# Designing a minibinder for a DUF1810 protein

The target was a DUF1810 domain-containing protein from Bacteroidota.

Target sequence: MVKATALTEIKSGRKRSHWMWYVFPQIAGLGCSDMAKGYAIADLAEATDYLAHPVPGKRIKEITAALLGLDSHNAPQVMDNPDDLKLRPSMTLFALVEGAGSVLEAVLKKYFDGHKDQATIQLIR

Starting binder: SIEEALEKALKEVERLGKKYGLDEESVEELKDLFRELFKHLGSKSYRLIIKTQVRLIFDDVYGEDEVDEEVLNKAINDIKEVFEKAREIAKKLQ

The two are predicted to dock like this:
């Protein structure tokens, strides 16, 4: 709702502003920066709660669906470096949430040949 | 009552919205965020949910290059404290 900017940018084919940490958080332990630590998801239980909440959950699902609608299959082209590197870990994390739906796995297939982020999987255990 | 705890929190969100220069739409979104959080008082992600939403609101209202990080962090903490106090009261009433 408030953050239509991210959705609008992706629908236009390219991320232009800085929202990756806030829309697509990652599991704690992947990044070392203050931003990576400050917006990190602690575990799968927190990821489940985050995705279940209609505000952040809808935001994730809508923007992920928009990524599926693009002609491009090239994550660096759509997300720009280094934000393209943040997409796979976040999609891997939320795809492991029970009941997350198929849209997260579909993004992994489209942009990453279905390859999950192994570091994320090891940190969840 | 749990409803009274929520209503007091929503009034505090309005006061903080004015304090931090947020527009009415942003304040209403924060209030909706609180309403949804109150449906699941055991949420383990409420701190992150509030943090990400307040960041996105500040970026929208002020422009991401113009956000004062110290002010933002204070706003995040103020809003988290409002929720935490209301949550404690509501959990005791369950």
């Amino acid at each position: 709702m408030v953050k239509a900017t991210a959705l609008t940018e992706i629908k236009s084919g390219r991320k232009r502003s800085h929202w990756m940490w806030y829309v697509f958080p990652q599991i704690a332990g992947l990044g070392c920066s203050d931003m990576a630590k400050g917006y990190a998801i602690a575990d799968l239980a927190e990821a489940t709660d985050y995705l279940a909440h209609p505000v952040p959950g809808k935001r994730i699902k809508e923007i992920t669906a928009a990524l599926l609608g693009l002609d491009s299959h090239n994550a660096p082209q759509v997300m720009d470096n280094p934000d393209d590197l943040k997409l796979r870990p976040s999609m891997t994390l939320f795809a492991l949430v029970e009941g997350a739906g198929s849209v997260l796995e579909a993004v992994l297939k489209k942009y990453f040949d279905g390859h999950k982020d192994q570091a994320t999987i090891q940190l969840i255990r | 009552s749990i409803e009274e705890a929520l209503e007091k929190a929503l009034k505090e969100v309005e006061r903080l919205g004015k304090k931090y220069g947020l527009d009415e739409e942003s304040v209403e979104e924060l209030k909706d965020l609180f309403r949804e959080l109150f449906k699941h008082l055991g949420s383990k992600s409420y701190r992150l949910i509030i943090k990400t939403q307040v960041r996105l609101i500040f970026d929208d209202v002020y422009g991401e290059d113009e956000v004062d990080e110290e002010v933002l962090n204070k706003a995040i903490n103020d809003i988290k404290e409002v929720f935490e106090k209301a949550r404690e009261i509501a959990k005791k009433l369950q």

All structures and binding outcomes here were computed, and none was measured.

## Q53E

The binder's Q53, in helix 3, hydrogen-bonded to the target's R59. Introducing Q53E brought a large decline in predicted binding. Glutamate formed a salt bridge with R59 and touched V55, but helix 2 lost packing against the target's V2 and H53. The charge pair apparently could not make up for those losses.

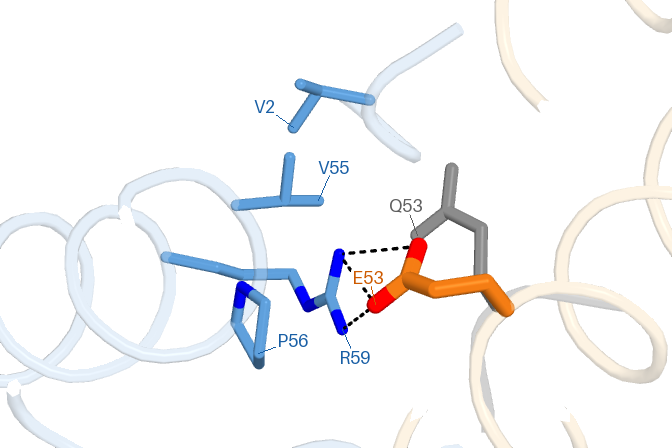
Q53E beside the target's V55 and R59, with the old side chain gray, the new one orange and target residues blue. Dashes in these pictures mark polar contacts in a single prediction; the text goes by what most predictions agree on, which may be fewer bonds.

## L33Y

In helix 2, the binder's L33 packed against the target's H53 and V55. For the mutant carrying L33Y, predicted association was strongly disfavored relative to the starting design. Tyrosine kept V55 but lost H53, as did the binder's E36, suggesting that the ring was too bulky here.

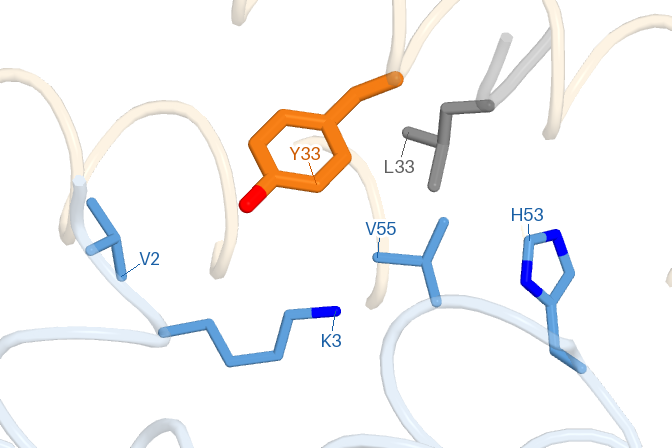
L33Y near the target's H53 and V55.

## I49V

The binder's I49 lay in helix 3 against the target's Y50, H53 and P56. The I49V mutant lost a great deal of predicted affinity. Valine reached the same partners, but the binder's K44 lost its backbone hydrogen bond to the target's D49. Removing a carbon may have loosened a close fit.

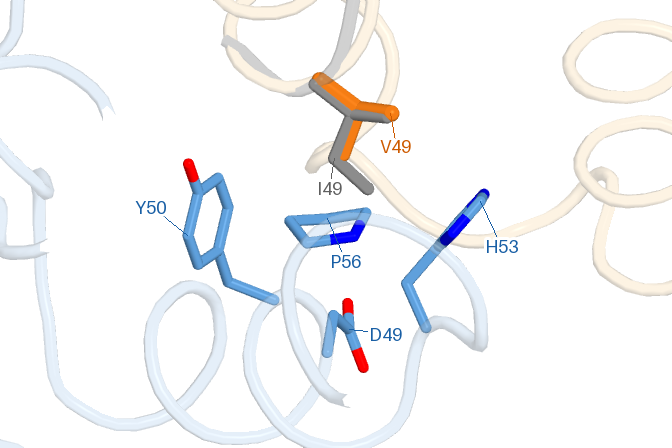
I49V with the target's Y50, H53 and P56.

## L33V

This replacement shortened the binder's leucine resting on the target's H53 and V55. For the L33V mutant, predicted affinity improved, and it became the working design. Valine kept both partners and added a hydrogen bond from its backbone to H53, while the binder's E29 settled against V55. The smaller side chain probably let helix 2 sit closer.

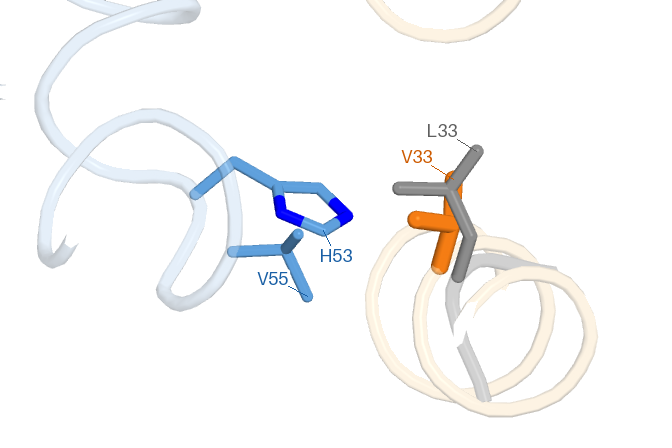
L33V beside the target's H53 and V55.

## S45A

The binder's S45, in helix 3, touched the target's E46, D49 and Y50 and hydrogen-bonded to the Y50 backbone. With S45A, the binder was predicted to bind better, so the replacement joined L33V in the working design. Alanine gave up the hydrogen bond and E46, but the binder's L48 gained the target's P25, and its K44 gained the target's A45. Snugger packing and alanine's preference for helices may have outweighed the lost bond.

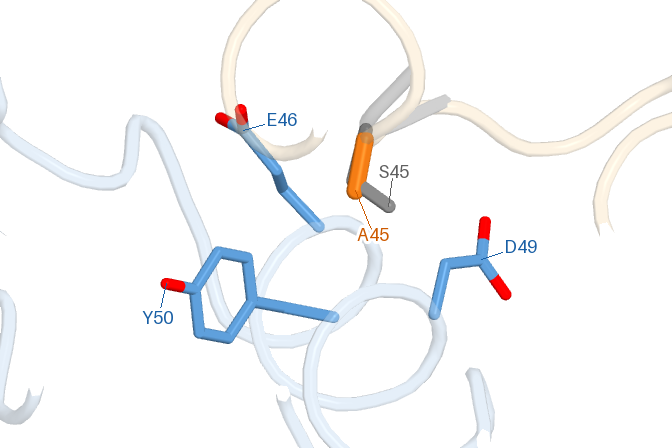
S45A with the target's E46, D49 and Y50.

## L56I

Farther along helix 3, the binder's L56 leaned on the target's Y22 and R59. Introducing L56I lowered predicted binding. Isoleucine kept both and added V2, but the binder's L48 left P25 and its T52 lost a hydrogen bond to the target's Y50. Branching nearer the backbone may have nudged the helix.

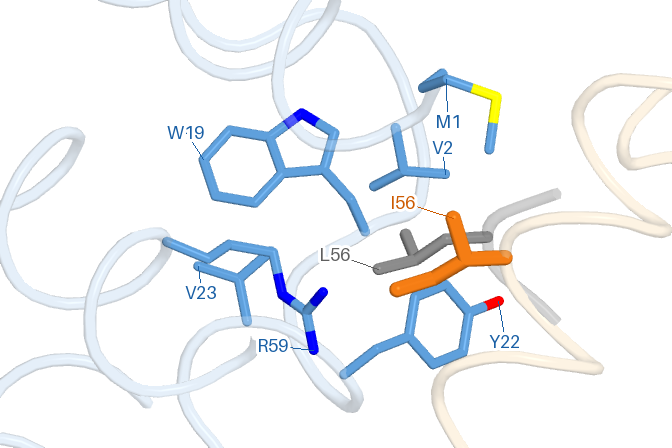
L56I among the target's V2, Y22 and R59.

## T52L

The binder's T52 sat in helix 3 against the target's Y22 and Y39 while hydrogen-bonding to Y50. For the mutant carrying T52L, modelled association was far less favorable than for the working design. Leucine touched these tyrosines but could not make the hydrogen bond. The binder shifted, also losing its bonds to the target's H53 and R59, so the site probably lacked room.

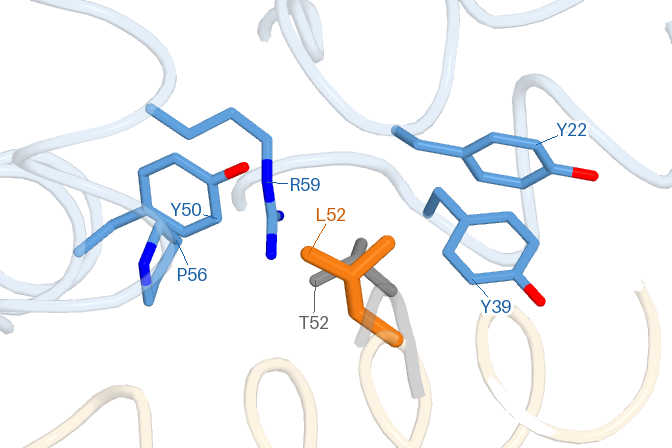
T52L among the target's Y22, Y39 and Y50.

## S43K

S43, in the binder's loop before helix 3, only grazed the target's D49. The S43K mutant lost much of its predicted affinity. Lysine packed against D49 without forming a salt bridge, and nearby binder residues lost the target's P25, A45 and Y50. The long side chain seemed to unseat the start of the helix.

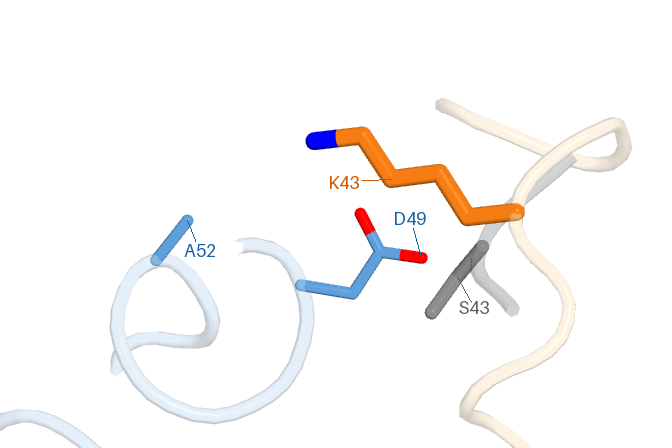
S43K near the target's D49 and A52.

## S43N

Next, the same binder serine at the edge of the target's D49 became asparagine. For the S43N mutant, predicted affinity held steady, and serine stayed. Asparagine hydrogen-bonded to the D49 backbone, and the P25 and Y50 contacts survived, suggesting that a compact polar residue fitted without adding much.

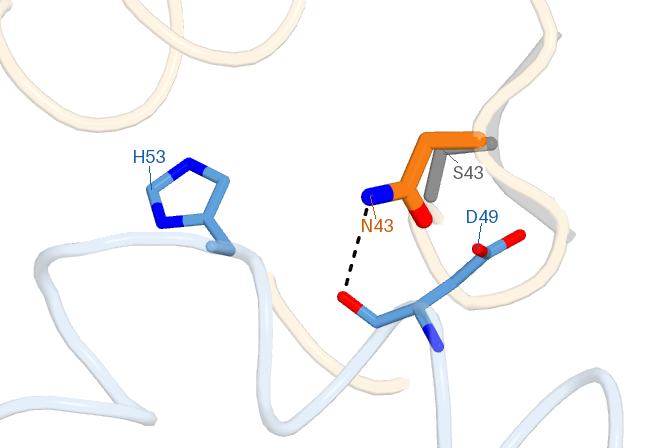
S43N near the target's D49 and H53.

## R55L

The binder's R55, in helix 3, lay against the target's Y22 and Y39. As for R55L, the binder was predicted to bind far worse. No reliable bound arrangement emerged, so the cause was uncertain. Arginine's reach and flat, charged tip often suit aromatic rings, and leucine offers neither.

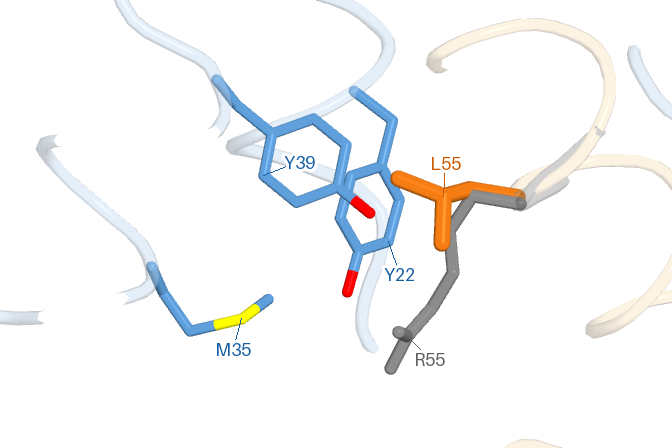
R55L laid onto the earlier design's pose, near the target's Y22, M35 and Y39.

## K44R

The binder's loop residue K44 touched the target's A45 and bonded to D49 through its backbone. Introducing K44R produced no real shift in predicted binding, and lysine was retained. Arginine kept those interactions and added a salt bridge with D49, perhaps worth little so close to solvent.

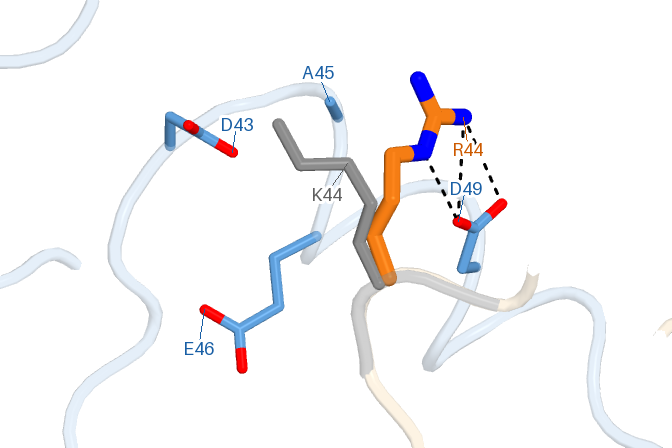
K44R with the target's A45, E46 and D49.

## T52H

Histidine replaced the binder's T52, which touched the target's Y22 and Y39 and bonded to Y50. For the mutant carrying T52H, predicted association was heavily disfavored. The model could not place the binder with confidence. Histidine can hydrogen-bond, but its ring was probably too big for the space between the tyrosines.

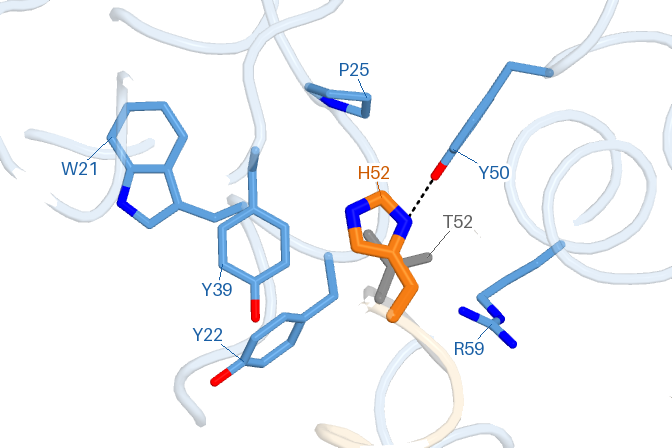
T52H among the target's Y22, Y39 and Y50.

## L48K

The binder's L48, in helix 3, nestled against the target's P25, Y39, I41 and Y50. The L48K mutant suffered a large loss of predicted affinity. It had no dependable docked structure to inspect, but burying a charge in this largely hydrophobic patch would likely be costly.

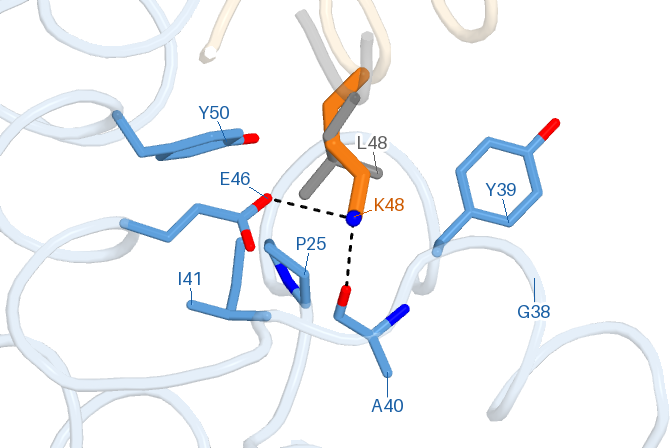
L48K with the target's P25, Y39, I41 and Y50.

## E29R

The binder's E29, in helix 2, rested on the target's V55. For the E29R mutant, computed affinity stayed about level, leaving the working design unchanged. Arginine lost V55 and approached the target's R59, a like charge. New packing by helix 3 on the target's Y50 and P56 may have offset any repulsion.

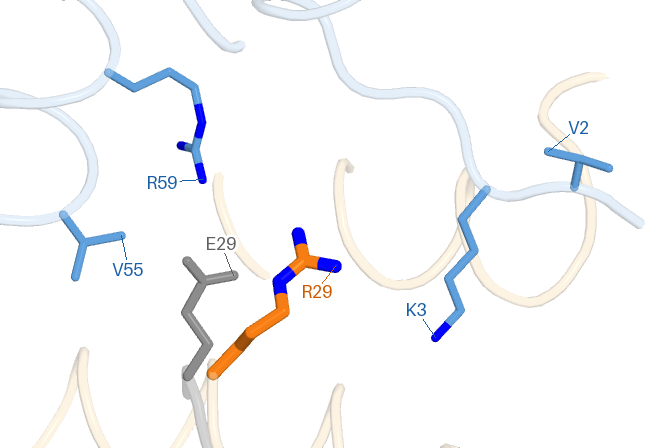
E29R near the target's V55 and R59.

## T52N

Asparagine took the place of the binder's T52 amid the target's Y22, Y39 and Y50. With T52N, the binder was expected to bind much worse, and its placement was uncertain. Polarity alone did not seem enough: the results at this position suggested a need for threonine's compact shape, perhaps together with its hydroxyl.

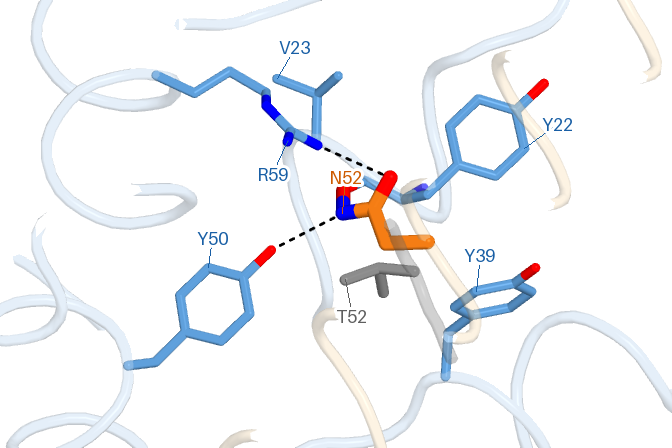
T52N beside the target's Y22, Y39 and Y50.

## E29A

This replacement trimmed the binder's glutamate lying against the target's V55. Introducing E29A left predicted binding essentially unchanged, and it was not carried forward. Alanine touched the target's V2 instead. With both arginine and alanine tolerated, the charge here appeared to matter little.

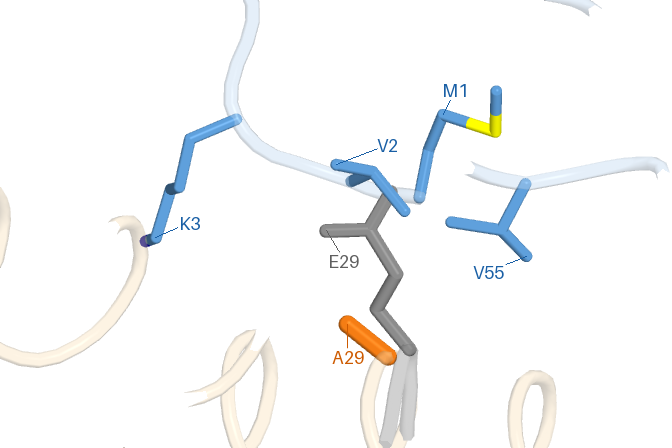
E29A near the target's V2 and V55.

## S43Y

Tyrosine replaced the binder's S43, which made only glancing contact with the target's D49. For the mutant carrying S43Y, computed association fell far below that of the working design. The ring reached D49 and H53, but neighboring binder residues lost the same P25, A45 and Y50 contacts as with lysine. Large side chains here seemed to disturb the packing next door.

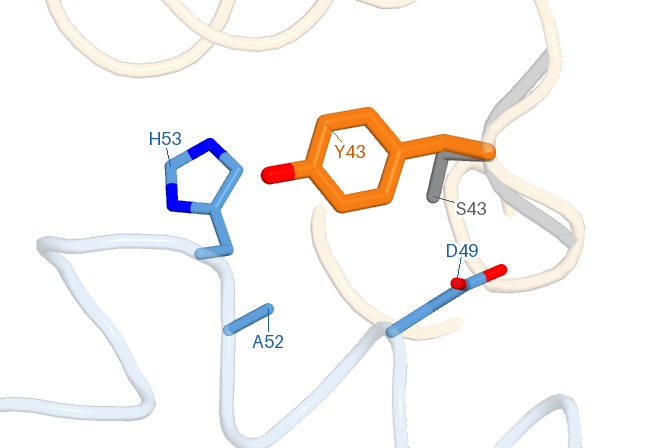
S43Y with the target's D49, A52 and H53.

## V33T

The binder's V33 packed on the target's H53 and V55, with its backbone bonded to H53. The V33T mutant lost predicted affinity. Threonine preserved the H53 interactions but let go of V55, and the binder's T52 lost its bond to Y50. Since the two side chains are similar in shape, valine's nonpolar character probably mattered.

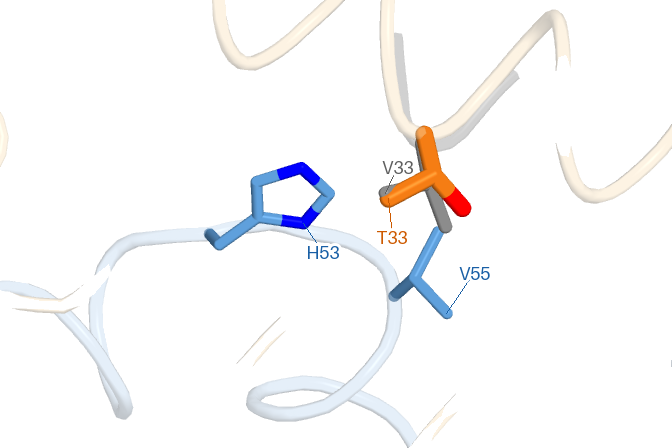
V33T beside the target's H53 and V55.

## S26I

The binder's S26, in helix 2, just brushed the target's V2. As for S26I, the binder was predicted to bind about as well as before, and serine stayed. Isoleucine made no lasting contact with the target, so this position probably lay outside the useful interface.

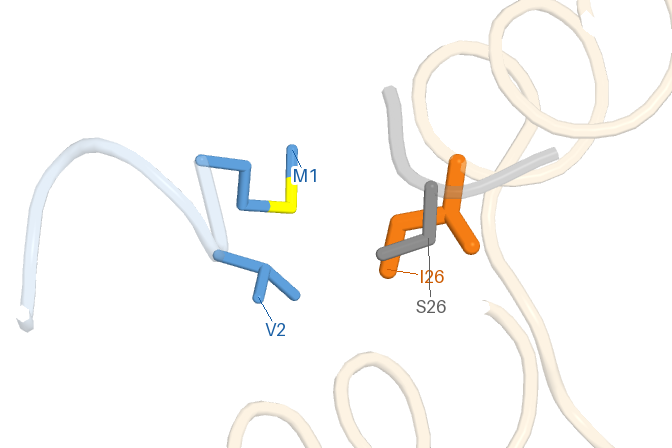
S26I near the target's M1 and V2.

## The final design

The best design combined L33V and S45A. Its interface was modelled with confidence, and its predicted binding was far better than that of the starting design.

Final binder: SIEEALEKALKEVERLGKKYGLDEESVEELKDVFRELFKHLGSKAYRLIIKTQVRLIFDDVYGEDEVDEEVLNKAINDIKEVFEKAREIAKKLQ

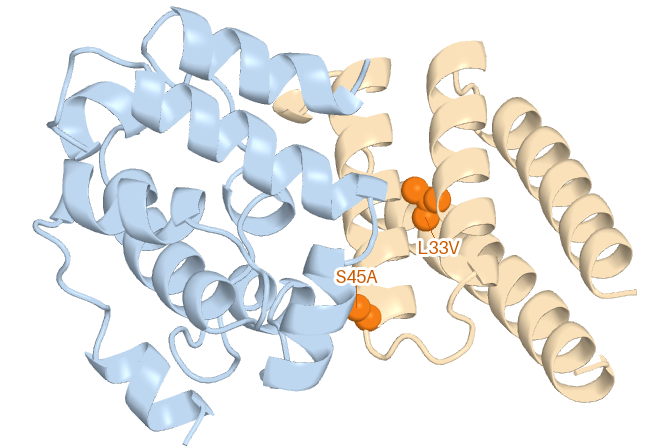
The final complex, with the target pale blue, the binder pale orange and the changed side chains as orange spheres.

## What this target wants

The predictions favored a closely fitted helix 3 across the target's Y22, Y39 and Y50. On the binder, that meant alanine at 45, hydrophobic leucine at 48, isoleucine at 49, threonine at 52 to bond with Y50, and arginine at 55 against Y22 and Y39. Neutral glutamine at 53 and leucine at 56 were preferred beside the target's R59. In helix 2, position 33 did best with small, nonpolar valine against the target's H53 and V55.

Binder positions 26, 29 and 44 tolerated the replacements tried, while 43 accepted only compact polar residues. The models argued against bulk at 33, 43 and 52, charge at 48 or 53, and shorter side chains at 49 or 55. Added salt bridges brought no predicted gain, whereas both improvements came from smaller side chains that seemed to let the surrounding interface fit better.